# Mutating a minibinder against a BlaI/MecI/CopY family regulator

The binder covered a long, mostly helical surface on a BlaI/MecI/CopY family transcriptional regulator from Bacteroidales, where leucines and phenylalanines lay between charged side chains. All structures and binding effects here were computed, not measured.

Target: MNKKNQSLTRTELHMMNLLWEKGTASVQQLHDELPEPKPPYTTTLSVMQVLTKKGIVTFDKEGRTNIYRPLLNREDYLDSFVDDAKENLFGGSIVNLFSFFAKREKLSKEEMQAILKEMEDDPLPTSPRGGDR

Starting binder, 74 residues: SKRLKEIKKIAKKAFRLAKVVAKKMKGEDKRFMLEQILEHLYIFKLLFEGRDEKAVKETDKMIEEVKKMIAEVQ

Co-folded model of the target and the binder:
């Protein structure tokens, strides 16, 4: 069920931030609010078409204008992003790549263990820490 | 929000990893790792914009430091 591709490029995330804030918007409304330097309007249009194809946004027509709305809500994106970032940075690929390259540079065992411990999640998952978040 | 607090922790850990990479690695492997970390920092900044401007400023400082590390790669 939750098979959405939650990875957004920087440009796609810019567009989604604006759309989440506005609720609905035309491409022109989104483009007008992009920070400088802006991409060409046609690039902005293409990004929205890609997000539509990915099922991340949809639109309804009002006259000749497509009015976009998000299908992916921000909280679902943030949940997925946190999990993905933990996996990519600290539980998976980036830490594995670091370890692979670091072994070629002859780090000491103590240094390697200290680095990997720094990259782990919170060290007290079994502690009754007072868990309101 | 709770998720933004988690992302701030992730950003700080990512920056610590960048400092270790900058100190211990060399060449293209170093550049590759630092560039991956930098891309994550840019995304974290976007998640904070309009919601936690202190975190935006902190993340900008991290971004500038990682860019310096990348520029120093031979």
């Amino acid at each position: 069920m939750n098979k959405k591709n939650q990875s957004l490029t920087r440009t796609e995330l810019h567009m989604m931030n604006l759309l989440w804030e506005k609720g609905t918007a035309s491409v022109q409304q989104l483009h007008d609010e992009l920070p400088e330097p802006k991409p060409p309007y046609t690039t902005t249009l293409s990004v929205m078409q890609v997000l539509t194809k990915k099922g991340i946004v949809t639109f309804d027509k009002e006259g000749r204008t497509n009015i976009y709305r998000p299908l992916l809500n921000r909280e679902d994106y943030l949940d997925s992003f946190v999990d993905d970032a933990k996996e990519n940075l600290f539980g998976g690929s980036i830490v594995n790549l670091f370890s692979f390259f670091a072994k070629r540079e002859k780090l000491s065992k103590e240094e390697m263990q200290a680095i990997l411990k720094e990259m782990e999640d919170d060290p007290l998952p079994t502690s009754p820490r007072g868990g309101d978040r | 929000s709770k998720r933004l607090k988690e992302i701030k922790k992730i950003a700080k850990k990512a920056f610590r990893l960048a400092k270790v990479v900058a100190k211990k690695m060399k060449g293209e492997d170093k550049r590759f790792m630092l560039e991956q970390i930098l891309e994550h920092l840019y995304i974290f900044k976007l998640l904070f914009e309009g919601r936690d401007e202190k975190a935006v400023k902190e993340t900008d400082k991290m971004i500038e430091e990682v860019k310096k590390m990348i520029a120093e790669v031979q």

Mutations were always in the binder. Each variant was built on and compared with the reference, the best design up to that point.

## Glutamate 39 to glycine

Predicted binding after this helix 2 mutation was about the same, so the reference stayed. Glu39 had formed a salt bridge with target Arg10, while glycine made no steady contact. The bridge apparently contributed little overall, as is common for ion pairs exposed to water.

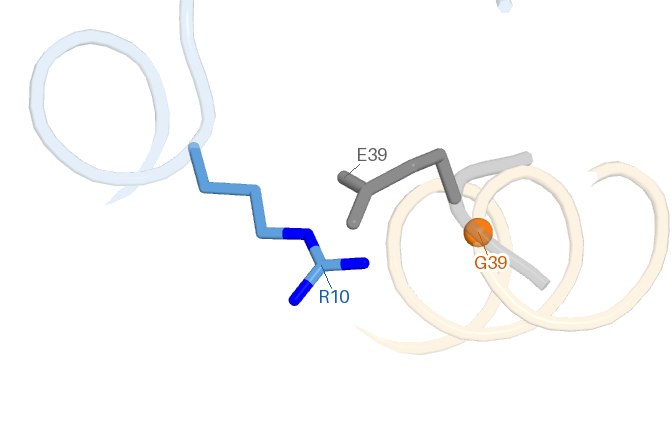
Glutamate 39 to glycine beside target Arg10, with the old side chain gray, the new one orange and target residues blue. These views use one predicted model apiece and draw its polar contacts as dashes; only those that persist from model to model count as bonds in the text.

## Arginine 3 to glutamine

With this helix 1 mutation, the binder was predicted to hold the target more firmly, and it became the reference. Arg3 had lain against target Leu78 and formed a salt bridge with Asp79. Gln3 kept the Leu78 contact and hydrogen-bonded to Asp79, Glu75 and the Glu75 backbone. The shorter, neutral amide probably fitted these partners better.

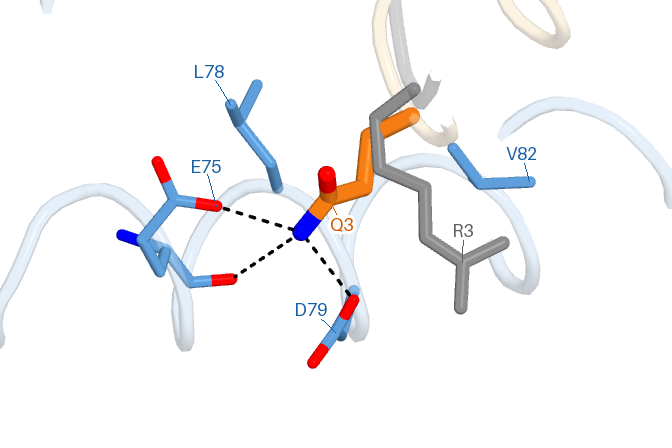
Arginine 3 to glutamine, with target Glu75, Leu78, Asp79 and Val82.

## Alanine 14 to leucine, aspartate 29 to tyrosine, phenylalanine 32 to lysine

Introducing these mutations left predicted affinity about level, and none was kept. In helix 1, Leu14 rested on target Phe90, which alanine had only grazed. In helix 2, Tyr29 traded a salt bridge with target Arg104 for packing against Arg104 and Phe101, while Lys32 lost a marginal contact with Asn96. Gains and losses may have cancelled.

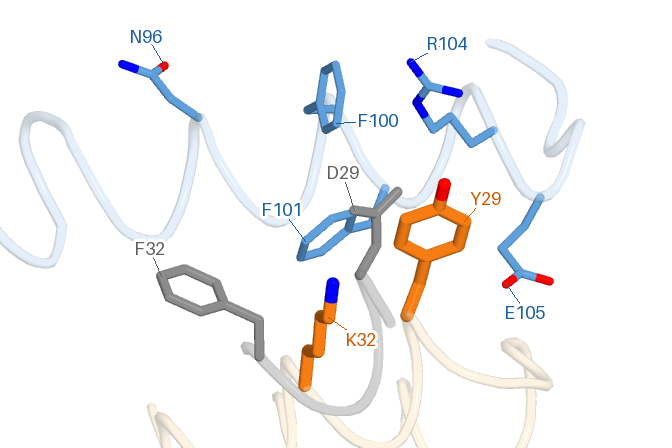
Aspartate 29 to tyrosine and phenylalanine 32 to lysine, with target Asn96, Phe100, Phe101 and Arg104.

## Glutamine 3 to arginine, tyrosine 42 to glutamate, arginine 51 to glutamine

With these in place, the binder underperformed the reference in the prediction. Glu42 in helix 2 added a salt bridge with target Arg10, and the loop residue Gln51 removed a like-charge pairing with target Arg74. Both looked helpful, but Arg3 gave up glutamine's hydrogen bonds. That reversal of the earlier gain was a plausible cause.

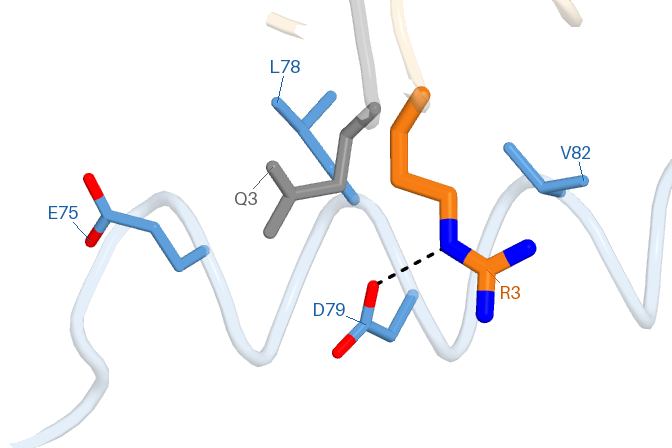
Glutamine 3 to arginine, with target Glu75, Leu78, Asp79 and Val82.

## Glutamate 6 to glycine, isoleucine 7 to phenylalanine, arginine 51 to glutamine

This combination seemed strongly unfavorable to predicted binding. Gly6 lost glutamate's packing on target Val82 and salt bridge with Lys86, and glycine could also have loosened helix 1. Phe7 met the same target residues as isoleucine, Phe81 and Val82, despite its extra bulk. Gln51 again removed the like charge near Arg74.

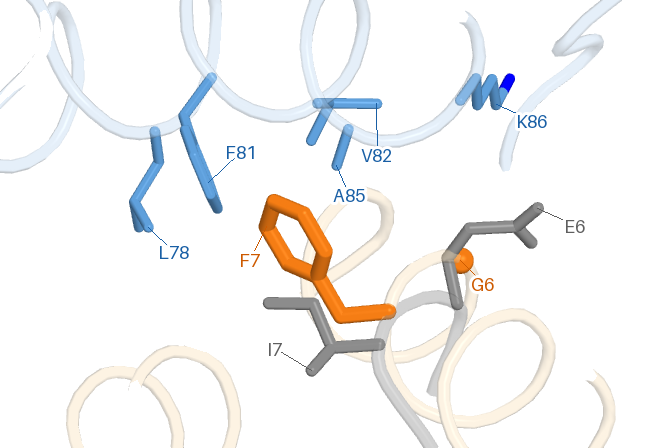
Isoleucine 7 to phenylalanine and glutamate 6 to glycine, with target Phe81, Val82 and Lys86.

## Glutamate 6 to alanine, lysine 13 to arginine, leucine 46 to phenylalanine

Modelled binding after these mutations was far weaker. Ala6 lost the bridge to target Lys86. Arg13, in helix 1, kept its charge but lost lysine's hydrogen bond to the target Met119 backbone and salt bridge with Asp121. In helix 2, Phe46 retained target Arg10 and Leu13 but dropped His14. Any of these losses could have mattered.

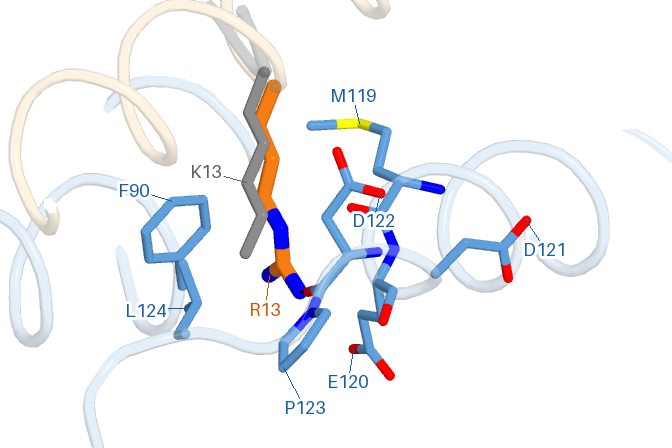
Lysine 13 to arginine, with target Phe90, Met119, Glu120 and Asp121.

## Lysine 9 to serine, arginine 16 to leucine, leucine 46 to methionine

This variant was predicted to hold the target less firmly. Position 9 in helix 1 had no steady contact either way, and Met46 reproduced leucine's contacts. The clearest loss was further along helix 1, where Arg16 had hydrogen-bonded to the backbone of target Glu118. Leucine's side chain could not, and it only brushed that residue.

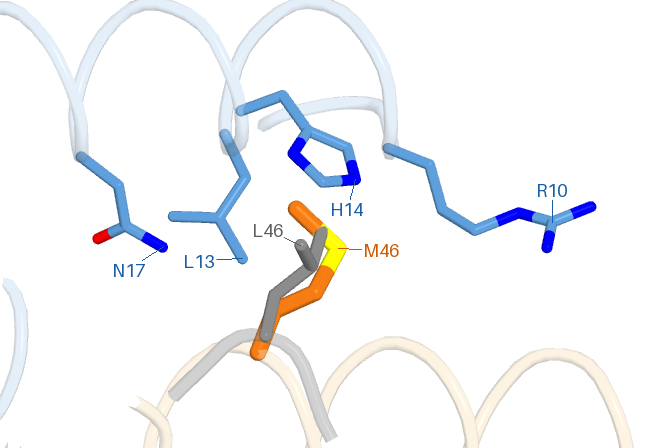
Leucine 46 to methionine, with target Arg10, Leu13, His14 and Asn17.

## Lysine 9 to methionine, lysine 26 to arginine, aspartate 29 to isoleucine

Introducing these lowered computed affinity. Position 9 stayed off the target, and loop position 26 remained marginal. Ile29 rested on target Phe101 but lost the Arg104 bridge, and binder Lys13 stopped packing on target Met119. Since the tyrosine variant had lost that bridge without an overall penalty, the contacts left the cause unclear.

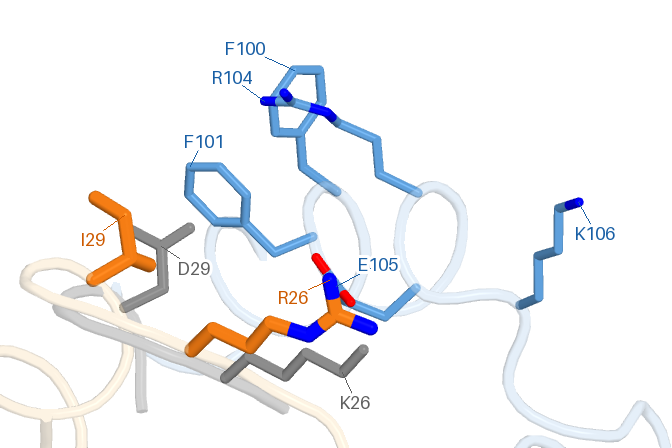
Aspartate 29 to isoleucine and lysine 26 to arginine, with target Phe100, Phe101, Arg104 and Glu105.

## Leucine 4 to isoleucine, lysine 13 to histidine, leucine 46 to phenylalanine

With these in place, the binder fell far below the reference in the prediction, and no reliable complex emerged. Leu4 in helix 1 had hardly reached target Arg74, whereas Lys13 and Leu46 each had several partners. Histidine may have been too short and weakly charged to replace lysine, but there were no new contacts to check.

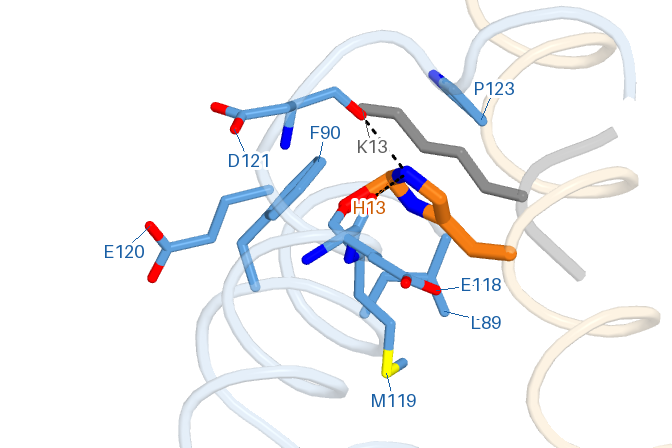
Lysine 13 to histidine, with target Phe90, Met119, Glu120 and Asp121.

## Glutamine 3 to arginine, methionine 33 to phenylalanine, phenylalanine 44 to tyrosine

Together these appeared highly unfavorable to modelled binding. Arg3 formed salt bridges with target Asp79 and Asp83, but lost glutamine's hydrogen bonds and approached the positive Lys86. In helix 2, Phe33 kept target Leu97 and exchanged Ser93 and Asn96 for Phe101. Tyr44 kept target Phe81 but lost Leu89, perhaps because its hydroxyl suited that nonpolar patch poorly.

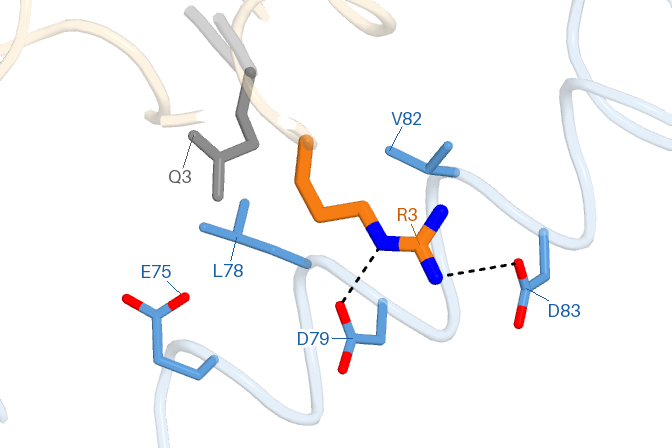
Glutamine 3 to arginine, with target Glu75, Leu78, Asp79 and Asp83.

## Leucine 4 to arginine, lysine 13 to glutamate, aspartate 29 to asparagine

Predicted binding after these mutations was weaker. The binder shifted on the target: Arg4 had no steady partner, Glu13 lay against target Leu89, and Asn29 moved to Ile115. Reversing the charge at position 13 may have pushed it away from acidic target Glu120 and Asp121, though the shift blurred individual effects.

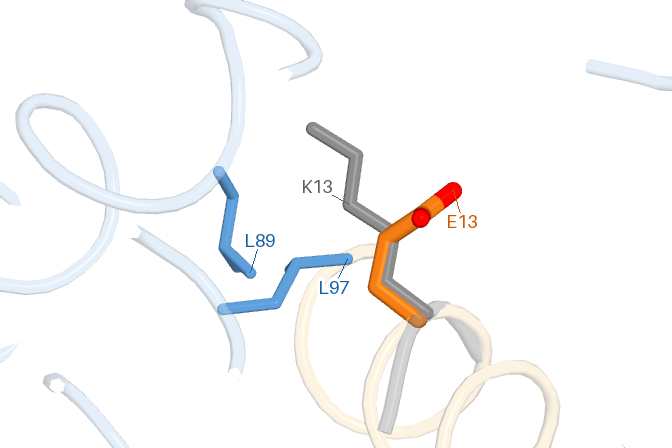
Lysine 13 to glutamate, with target Leu89 and Leu97 and the old binder laid onto the new pose.

## Glutamate 6 to leucine, histidine 40 to asparagine, leucine 46 to glutamate

With these mutations, the modelled binder held the target less firmly. Leu6 reached target Leu124 but lost the Lys86 bridge, and Asn40 in helix 2 lost histidine's contact with target Leu89. Glu46 gained hydrogen bonds to target His14 and Asn17 but stopped packing on Arg10. Stripping water from a carboxylate may have offset those bonds.

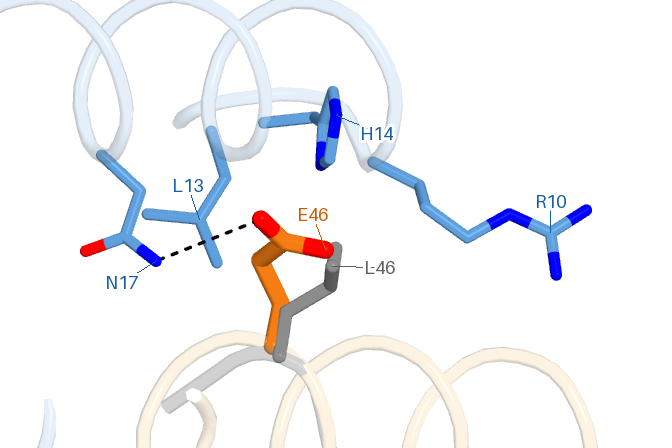
Leucine 46 to glutamate, with target Arg10, Leu13, His14 and Asn17.

## Leucine 17 to aspartate, glutamate 39 to threonine, leucine 46 to tryptophan

Introducing this set sharply lowered predicted affinity and left the binder's placement uncertain. Glu39 had already seemed dispensable, so the others were likelier causes. Asp17 put a charge in helix 1 where leucine had touched target Met119, and tryptophan may have been too bulky beside target Leu13 and His14.

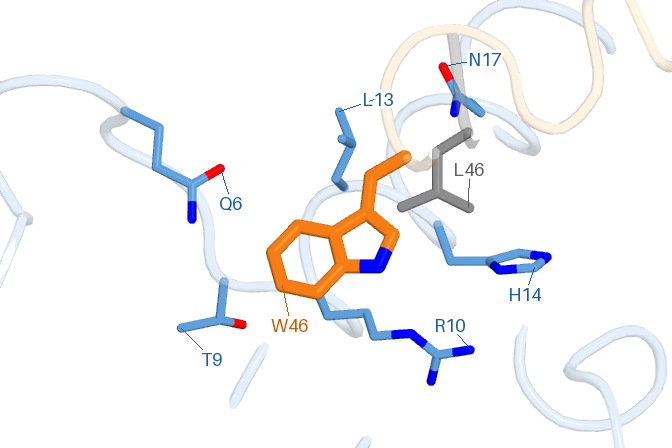
Leucine 46 to tryptophan, with target Arg10, Leu13, His14 and Asn17.

## Glutamate 39 to glutamine, histidine 40 to valine, leucine 46 to asparagine

With these helix 2 mutations in place, the binder was predicted to trail the reference badly, again without a dependable pose. They replaced side chains that had met target Arg10, Leu89 and the Leu13 patch. Small, polar Asn46 probably could not supply leucine's packing, although its effect was not isolated.

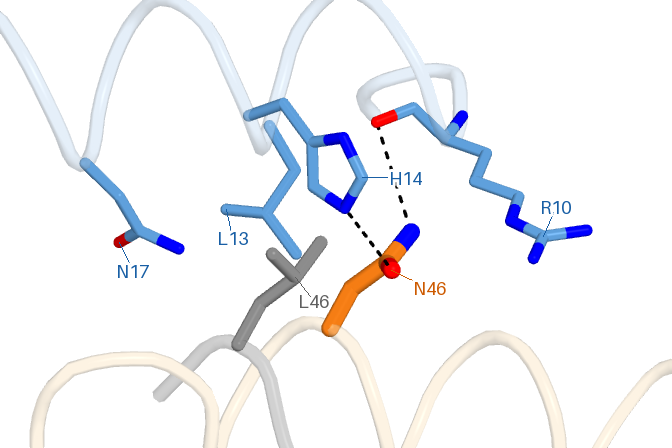
Leucine 46 to asparagine, with target Arg10, Leu13, His14 and Asn17.

## Glutamine 3 to leucine, glutamate 6 to alanine, leucine 46 to methionine

This trio seemed very unfavorable to computed binding and gave no trustworthy pose. Met46 had preserved leucine's contacts earlier, which pointed toward helix 1. There, nonpolar Leu3 and Ala6 could not replace the polar links to target Glu75, Asp79 and Lys86.

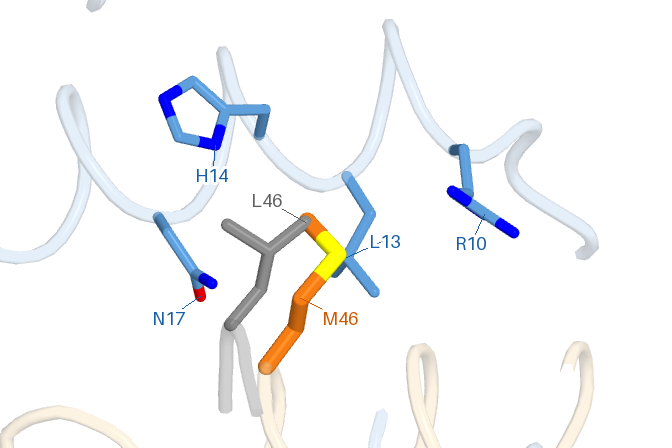
Leucine 46 to methionine, with target Arg10, Leu13, His14 and Asn17.

## Isoleucine 10 to phenylalanine, methionine 25 to leucine, glutamine 36 to valine

Predicted binding after these mutations was stronger, and all three joined Gln3 in the new reference. Phe10 in helix 1 kept target Val82, Ala85, Lys86 and Phe90, possibly filling that space more fully. In the loop, Leu25 kept target Phe101 and traded Leu97 and Phe100 for Glu105, whose contact with binder Lys26 now included a backbone hydrogen bond. Val36 in helix 2 reached target Leu97, where glutamine had lacked a steady partner. Better nonpolar coverage was a plausible shared explanation.

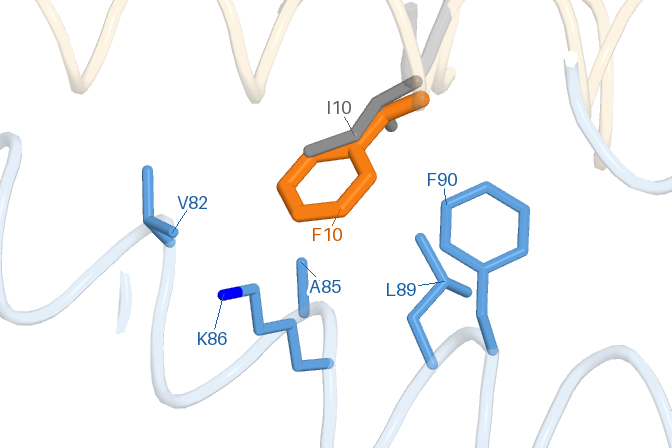
Isoleucine 10 to phenylalanine, with target Val82, Ala85, Lys86 and Phe90.

## Alanine 14 to methionine, leucine 25 to phenylalanine, aspartate 29 to asparagine

With these, the binder was predicted to hold the target more firmly, and all were kept. Met14 reached target Leu89, Phe90 and Ile94, where alanine had only skimmed Phe90. Phe25 added target Phe98 and Ala102 to leucine's contacts. Asn29 lost the Arg104 bridge but replaced a like-charge pairing with target Glu105 by a hydrogen bond. Asn29 had also appeared in a weaker variant, so any benefit probably depended on context.

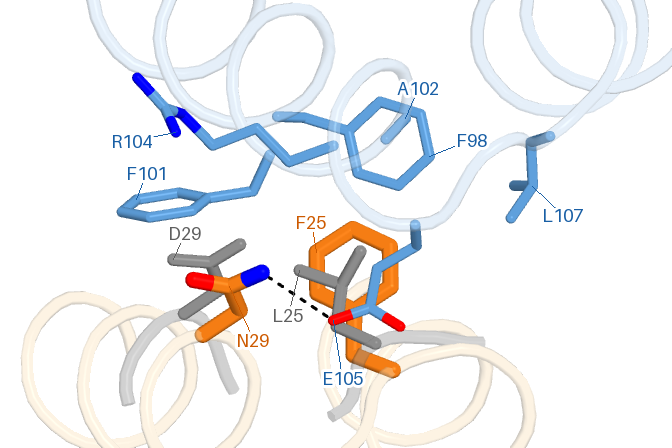
Leucine 25 to phenylalanine and aspartate 29 to asparagine, with target Phe98, Phe101, Arg104 and Glu105.

## The final design

That last variant was the best overall, with a confidently modelled interface and far better predicted binding than the start. It carried Gln3, Phe10, Met14, Phe25, Asn29 and Val36.

Final binder: SKQLKEIKKFAKKMFRLAKVVAKKFKGENKRFMLEVILEHLYIFKLLFEGRDEKAVKETDKMIEEVKKMIAEVQ

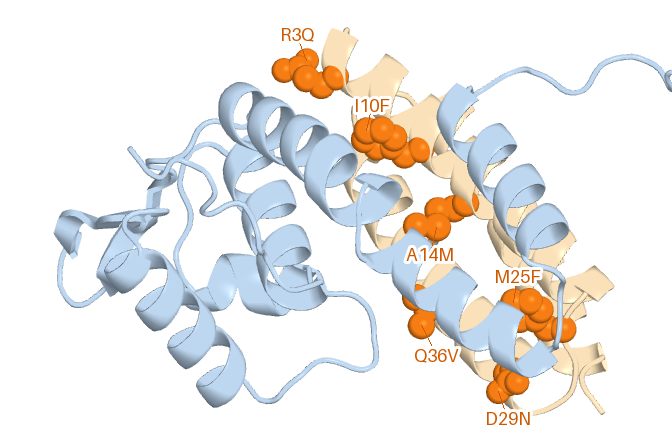
The final complex, with the target pale blue, the binder pale orange and side chains that differ from the start as orange spheres.

## What this target wants from a binder

The predictions favored broad hydrophobic coverage. Binder Phe10 and Met14 covered the area around target Phe90, while Leu17, Phe25, Met33 and Val36 covered the stretch from Ile94 to Phe101. Binder Ile7, Ile43, Phe44 and Leu47 surrounded target Phe81.

Among polar contacts, they favored glutamine over arginine at binder position 3, the only gain isolated by a single mutation. They also supported keeping Glu6 by target Lys86, Lys13 by Met119, Arg16 by Glu118 and Leu46 on the Leu13 patch. Every variant that altered one of those four scored lower, though always with other mutations present.

The models argued against charges or small polar groups at the hydrophobic sites, and against aromatic bulk at position 46. Salt bridges alone were a poor guide: removing the one at position 39 barely changed predicted binding, and variants that added them still fell behind.